Target, ribonuclease P protein component (Betaproteobacteria; possibly one domain of it): MPKSHRLRKANEFSSVIQFKCSASSEFLQIFAKPNNLAHSRLGLIVASKIEQLAAKRNRVKRLLRELFREQQRDLAGLDMVVRLRRPVIRDDSSRMIDEARALMLQLQRCCG
Starting binder, a nanobody: EVQLVESGGGQVETGGSLRLSCQASGSLSSLYNMAWFRQRPGKEREFVATIAIRTGFATYGSSVKGRFTISRDNAKSTVYLQMNSLKPEDTAVYYCYAGLEDSESWGQGTQVTVSS

Let's begin with the site. The target is the protein partner of the RNA enzyme that trims precursor tRNAs. The starting nanobody leans on a mixed surface: a helix carrying target Gln72, Arg73 and Asp74, loops around Ala38 and Ala76, and a patch formed by Leu78, Gln108 and Gly112. The second binding loop, CDR2, supplies most of the contacts; Tyr32 and Asn33 of CDR1 and Tyr97 of CDR3 add more. Residues are numbered straight along each chain, not by an antibody scheme.

Structures and outcomes alike are computed, by a model that judges predicted interfaces; nothing here is measured. Each step mutates the running best, and a mutation is carried forward only if the prediction improves.

Q: Could I trouble you to assess whether p.Ile53Val + p.Phe57Thr turns this binder into a better or a worse one?

A: A far worse binder, by prediction, so the start remains the running best. Both positions are in CDR2. Ile53 only grazes target Arg73, while Phe57 covers target Leu78, Gln108 and Gly112. With the pair in place, the model finds no docked arrangement it trusts, so there are no new contacts to compare. Losing the large aromatic Phe57 may matter, but the two changes aren't separated here.

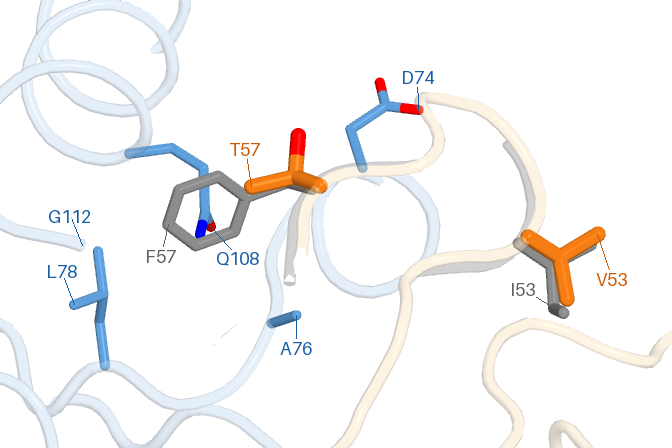
Close-up of p.Ile53Val + p.Phe57Thr, with the old side chains in gray, the new ones in orange and target Asp74, Ala76, Leu78, Gln108 and Gly112 in blue. Only one of the repeated predictions is pictured each time, with dashes for its possible hydrogen bonds; a bond that most other predictions lack is treated as absent in the text.

Q: Would the binder bind better or worse after p.Ser30Ile + p.Tyr97Glu?

A: Far worse, apparently, in the model's view; neither mutation is kept. Ser30, in CDR1, makes only glancing contact with target Arg73. Tyr97, in CDR3, rests against target Ala38. Again the predicted complex has no dependable pose. A plausible reason is that glutamate puts a charge where an aromatic ring met a small nonpolar residue, though Ser30Ile could share the blame.

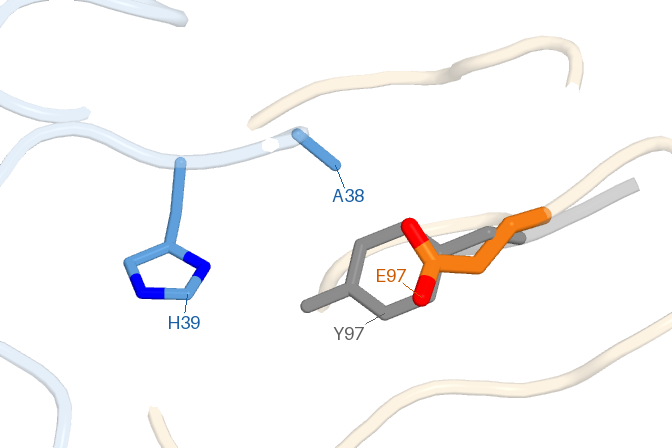
Close-up of p.Tyr97Glu beside target Ala38 and His39.

Q: Should I expect p.Thr59Gln to boost binding?

A: Yes, a boost is predicted, and Gln59 joins the running best. Thr59, near the end of CDR2, touches only target Gly77. Glutamine still meets Gly77, but also reaches target Pro34 and Leu78, and its side chain hydrogen-bonds to the backbone of Cys111. The likely reason is length plus polarity: a longer side chain covers more surface and brings an amide to an exposed backbone.

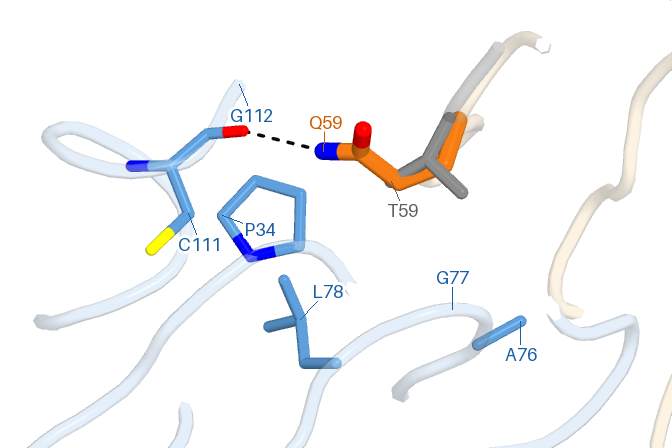
Close-up of p.Thr59Gln with target Pro34, Ala76, Gly77, Leu78, Cys111 and Gly112.

Q: Does p.Ile53Val + p.Thr55Ser sacrifice binding strength?

A: No, predicted strength improves, and both mutations are carried forward. Val53 now packs against target Arg73 and shares a backbone-to-backbone hydrogen bond with it, where Ile53 merely grazed it. Ser55 keeps Thr55's side-chain bond to the backbone of target Asp74 and adds one from its own backbone. Neighboring Arg54 also gains a bond to the backbone of Glu70. Perhaps the smaller side chains let CDR2 sit closer; which of the two matters more is unknown.

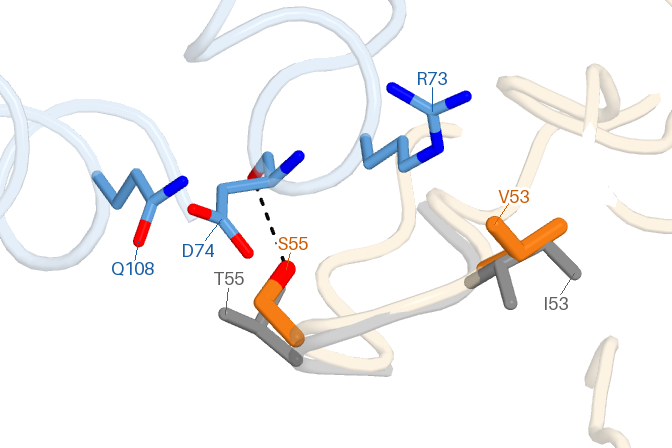
Close-up of p.Ile53Val + p.Thr55Ser with target Arg73, Asp74 and Gln108.

Q: After p.Thr50Ala, does the binder bind the target more or less avidly?

A: Less avidly, it seems from the prediction, so Thr50 stays. This CDR2 residue bonds through its side chain to the backbone of target Ala38 and packs on Ala38 and Ala76. Alanine has no hydroxyl, so that bond goes, and only light contact remains. Tyr32 picks up target His5 and His39, but Ser55 and Gln59 each lose a hydrogen bond. The missing hydroxyl is the simplest inferred cause.

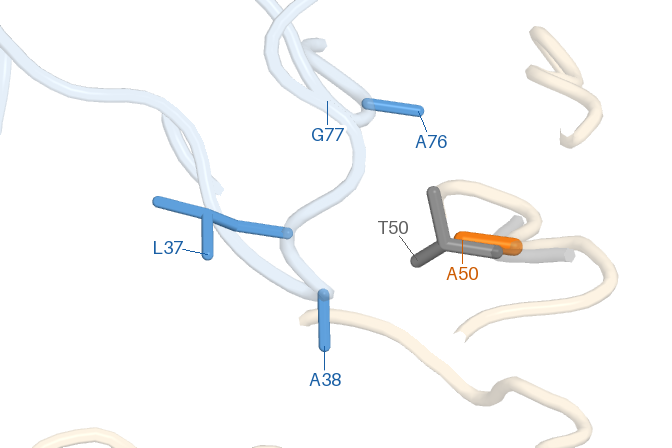
Close-up of p.Thr50Ala with target Leu37, Ala38, Ala76 and Gly77.

Q: Could I trouble you to judge p.Tyr32Phe + p.Ser55Thr: a better binder or a worse one?

A: A worse one, the model predicts, and neither mutation is retained. Phe32, in CDR1, packs on target Gln72 and Arg73 just as Tyr32 did. Thr55 keeps its side-chain bond to the backbone of Asp74 but loses the one from its own backbone, and Arg54 loses its bond to the backbone of Glu70. The contact losses gather around position 55, which hints that threonine's extra bulk is unwelcome, but the pair was changed together.

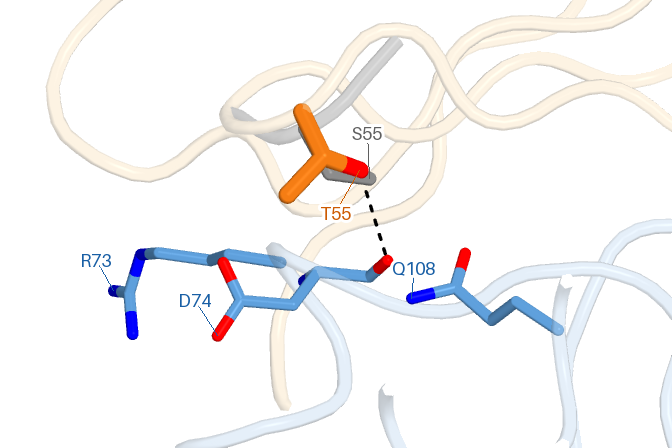
Close-up of p.Ser55Thr with target Arg73, Asp74 and Gln108.

Q: Would the binder bind better or worse after p.Tyr32Asp?

A: Better, by prediction, and Asp32 enters the running best. The aromatic ring had packed on target Gln72 and Arg73. Aspartate still touches Gln72 and now forms a salt bridge with Arg73. Nearby, Asn33 trades its bond to the backbone of Ala38 for packing on that residue, and Glu101 of CDR3 comes to rest on target Arg69. Opposite charges offer the natural explanation: an acid suits an arginine.

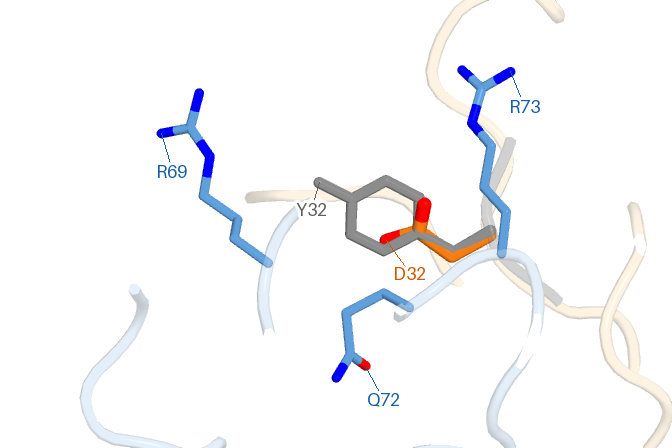
Close-up of p.Tyr32Asp with target Arg69, Gln72 and Arg73.

Q: Should I expect p.Ser29Arg + p.Asp32Ser to boost binding?

A: No, expect a decline, according to the model; the running best is unchanged. Arg29, in CDR1, keeps the backbone hydrogen bond to target Arg73 that Ser29 made. Ser32 still packs on Gln72 and Arg73, but it has no charge, so the salt bridge disappears. That loss is a reasonable suspect, although bringing another positive residue near Arg73 may also hurt.

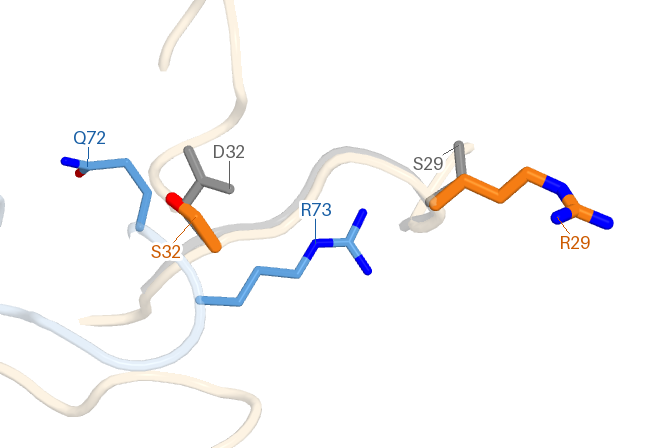
Close-up of p.Ser29Arg + p.Asp32Ser with target Gln72 and Arg73.

Q: Does p.Leu100Gly sacrifice binding strength?

A: No, predicted strength is preserved, at about the same level, and the running best keeps Leu100. This CDR3 residue has no lasting contact with the target, and neither does the glycine. With nothing at the interface to lose, an unchanged prediction is unsurprising.

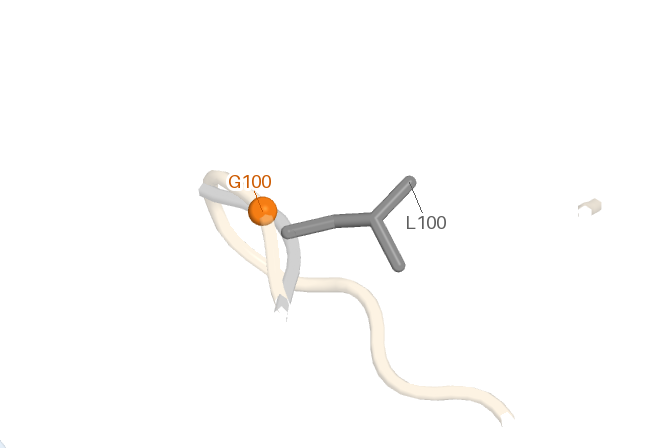
Close-up of p.Leu100Gly, where no target residue lies close enough to be drawn.

Q: After p.Asp102Arg, does the binder bind the target more or less avidly?

A: Apparently neither; predicted binding looks about the same, and Asp102 stays. In CDR3, Asp102 only skims target Pro2, and Arg102 makes no steady contact at all. Ser55 does lose a backbone-to-backbone bond with target Arg73, yet the prediction hardly moves. Reversing the charge seems to matter little at a spot so loosely engaged.

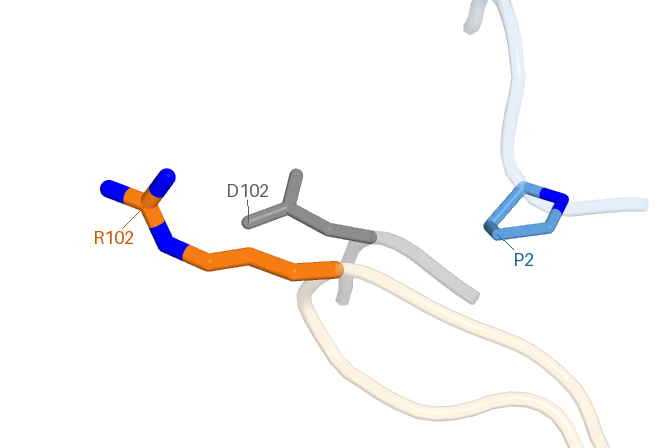
Close-up of p.Asp102Arg with target Pro2.

Q: Could I trouble you to say whether p.Asp32His + p.Arg54Trp makes a better or a worse binder?

A: A worse binder, in the model's estimate, and both mutations are dropped. His32 packs on target Gln72 and Arg73 but loses Asp32's salt bridge. In CDR2, Arg54 had paired with target Asp74 and bonded to the backbone of Glu70; Trp54 gives up both, keeping its backbone bond and packing at Arg73. Two charge pairs vanish at once, a likely cause that can't be divided between the positions.

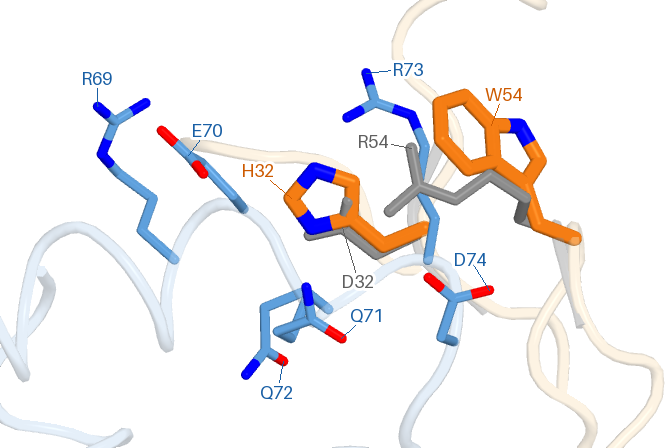
Close-up of p.Asp32His + p.Arg54Trp with target Arg69, Glu70, Gln71, Gln72, Arg73 and Asp74.

Q: Would the binder bind better or worse after p.Phe57Val?

A: Worse, apparently, by prediction, so Phe57 remains. Here position 57 is tested alone. Phenylalanine spans target Leu78, Gln108 and Gly112; valine reaches only Ala76 and Gln108. Elsewhere in CDR2, Val53 loses its backbone bond with Arg73 and Ala52 its contact with Leu75. Valine is nonpolar too, so reduced size is the likelier problem.

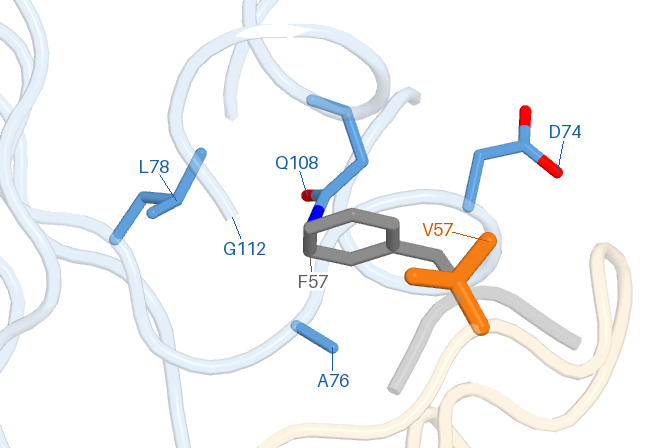
Close-up of p.Phe57Val with target Asp74, Ala76, Leu78, Gln108 and Gly112.

Q: Should I expect p.Asn33Val + p.Gln59Tyr to boost binding?

A: No, expect a decline, the model suggests, and the running best stands. Val33, in CDR1, packs on target Ala38 much as Asn33 did. Tyr59 keeps Leu78 and adds Gln108 and Gly112, with a side-chain bond to the backbone of Gln108, but gives up Pro34, Gly77 and the bond to Cys111. Val53 also stops packing on Arg73. Gains and losses are mixed, so the contacts don't settle the cause.

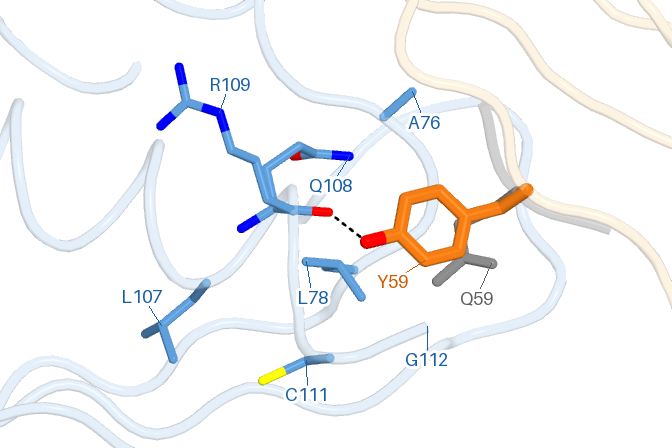
Close-up of p.Gln59Tyr with target Ala76, Leu78, Leu107, Gln108, Arg109, Cys111 and Gly112.

Q: Does p.Asp32Tyr + p.Phe57Gln sacrifice binding strength?

A: Yes, strength is sacrificed, by prediction, and neither mutation is adopted. Tyr32 brings back the ring that packs on target Gln72 and Arg73 but loses the salt bridge. Gln57 touches Gln108 alone, leaving Leu78 and Gly112. A lost charge pair and a lost nonpolar surface both fit the result, and their shares can't be told apart.

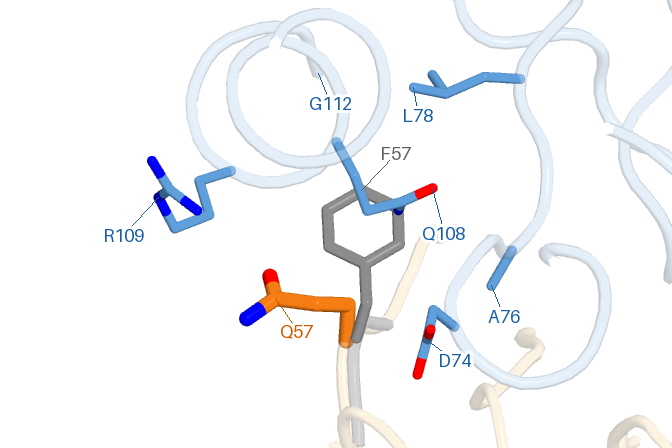
Close-up of p.Phe57Gln with target Asp74, Ala76, Leu78, Gln108, Arg109 and Gly112.

Q: After p.Ala52Lys, does the binder bind the target more or less avidly?

A: Far less avidly, it seems from the prediction, and Ala52 is kept. This small CDR2 residue packs on target Asp74 and Leu75. Lysine could in principle attract Asp74, yet the model no longer finds a trustworthy pose. Its length may be too much for a close-fitting spot.

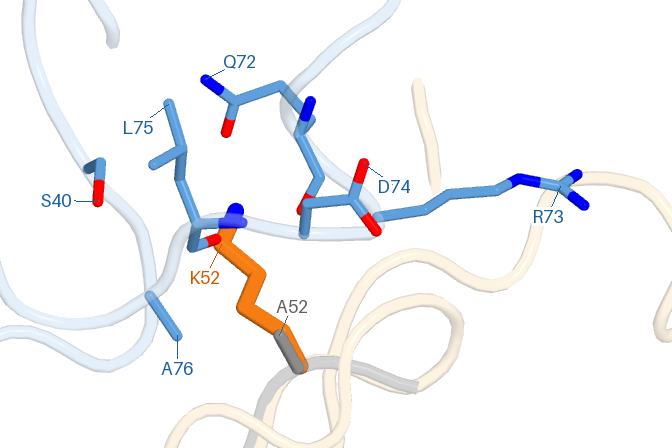
Close-up of p.Ala52Lys, laid onto the earlier design's pose, with target Ser40, Gln72, Arg73, Asp74, Leu75 and Ala76.

Q: Could I trouble you to assess p.Ala52Tyr at the same position: better binder or worse?

A: A far worse binder, the model predicts, so alanine stays again. Ala52's contacts with target Asp74 and Leu75 have no reliable counterpart, because the docked pose is lost once more. Tyrosine is uncharged but bulky, so size is the inference that fits here as well.

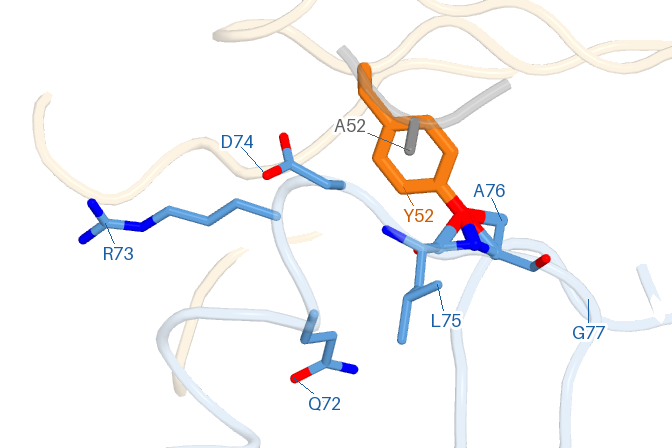
Close-up of p.Ala52Tyr with target Gln72, Arg73, Asp74, Leu75, Ala76 and Gly77.

Q: Would the binder bind better or worse after p.Asn33Trp + p.Phe57Leu?

A: Better, by prediction, and both mutations join the running best. Asn33 packed only on target Ala38. Trp33 spreads over His5, Ala38, His39, Gln72 and Ala76, and its side chain bonds to the backbone of Leu75. Leu57 swaps Leu78 and Gly112 for Arg109 while keeping Gln108. Arg54 gains a salt bridge with Glu70, though Ser29 and Leu31 lose backbone bonds to Arg73. Trp33's broad aromatic surface probably helps, but Leu57 came with it.

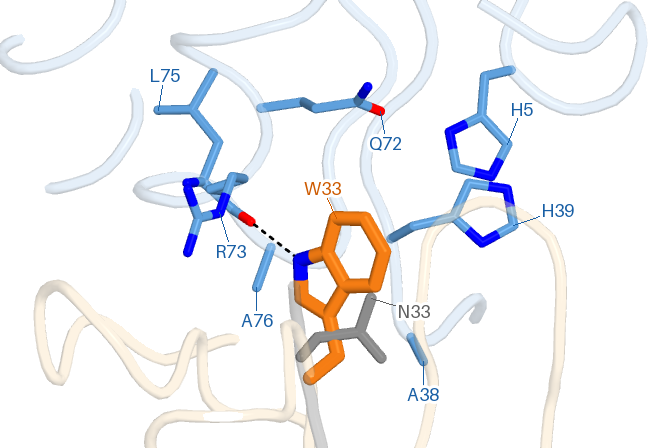
Close-up of p.Asn33Trp with target His5, Ala38, His39, Gln72, Arg73, Leu75 and Ala76.

Q: Should I expect p.Ala58Lys to boost binding?

A: No, expect a decline, on the model's reckoning; Ala58 stays. This CDR2 residue uses its backbone to hydrogen-bond with target Gln108, and Lys58 makes the same bond. The contacts therefore don't explain the drop.

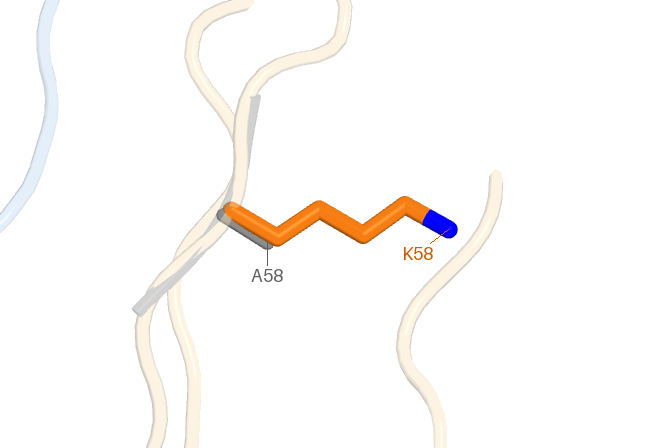
Close-up of p.Ala58Lys, where no target residue lies close enough to be drawn.

Q: Does p.Trp33Leu sacrifice binding strength?

A: Yes, predicted strength is heavily sacrificed, and Trp33 is kept. The tryptophan's packing on His5, Ala38, His39, Gln72 and Ala76, and its bond to the backbone of Leu75, have no dependable replacement, since the model loses its pose. Leucine is nonpolar but smaller, with no ring and no hydrogen-bonding group, which may be why it can't stand in.

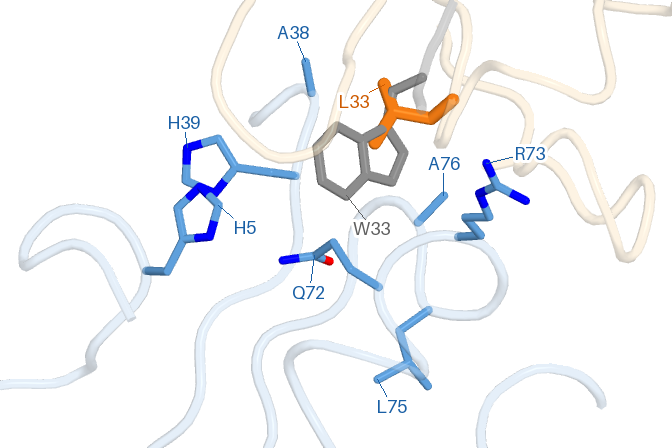
Close-up of p.Trp33Leu with target His5, Ala38, His39, Gln72, Arg73, Leu75 and Ala76.

So where does the running best end up? It carries p.Tyr32Asp + p.Asn33Trp + p.Ile53Val + p.Thr55Ser + p.Phe57Leu + p.Thr59Gln, and is predicted to bind far better than the start.

Final binder: EVQLVESGGGQVETGGSLRLSCQASGSLSSLDWMAWFRQRPGKEREFVATIAVRSGLAQYGSSVKGRFTISRDNAKSTVYLQMNSLKPEDTAVYYCYAGLEDSESWGQGTQVTVSS

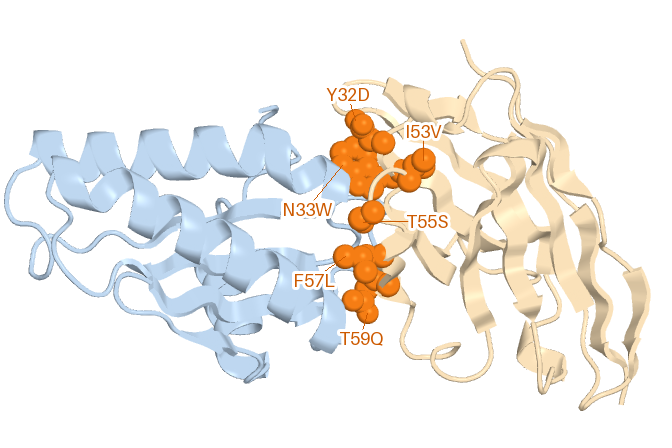
The whole final complex, with the target in pale blue, the binder in pale orange and the side chains that differ from the start as orange spheres.

What, then, does this target want from a binder? The predictions favor an acid at binder position 32, facing target Arg73: every other residue tried there falls behind aspartate, though usually alongside a second mutation. They favor a tryptophan at 33, broad enough to cover the surface from His5 to Ala76; leucine fails there on its own. Arg54 appears worth keeping for its pairing with Glu70 and Asp74, though its only replacement came with a change at 32.

Along the rest of CDR2, the predictions favor a hydroxyl at 50 to bond with the backbone of Ala38, and a small alanine at 52, where both larger residues lose the pose. Serine at 55 looks preferable to threonine, though it was never tested alone. Position 57 wants a sizeable nonpolar side chain: phenylalanine and leucine both serve, while valine falls short and the polar choices fare poorly in combination. Glutamine suits 59, reaching Pro34 and the backbone of Cys111.

What should be avoided? Bulk at 52, loss of the negative charge at 32, and lysine at 58, for reasons the contacts don't show. A charge at 97 is a doubtful choice, tested only in a pair. Positions 100 and 102 look tolerant, so the predictions give little reason to seek gains there.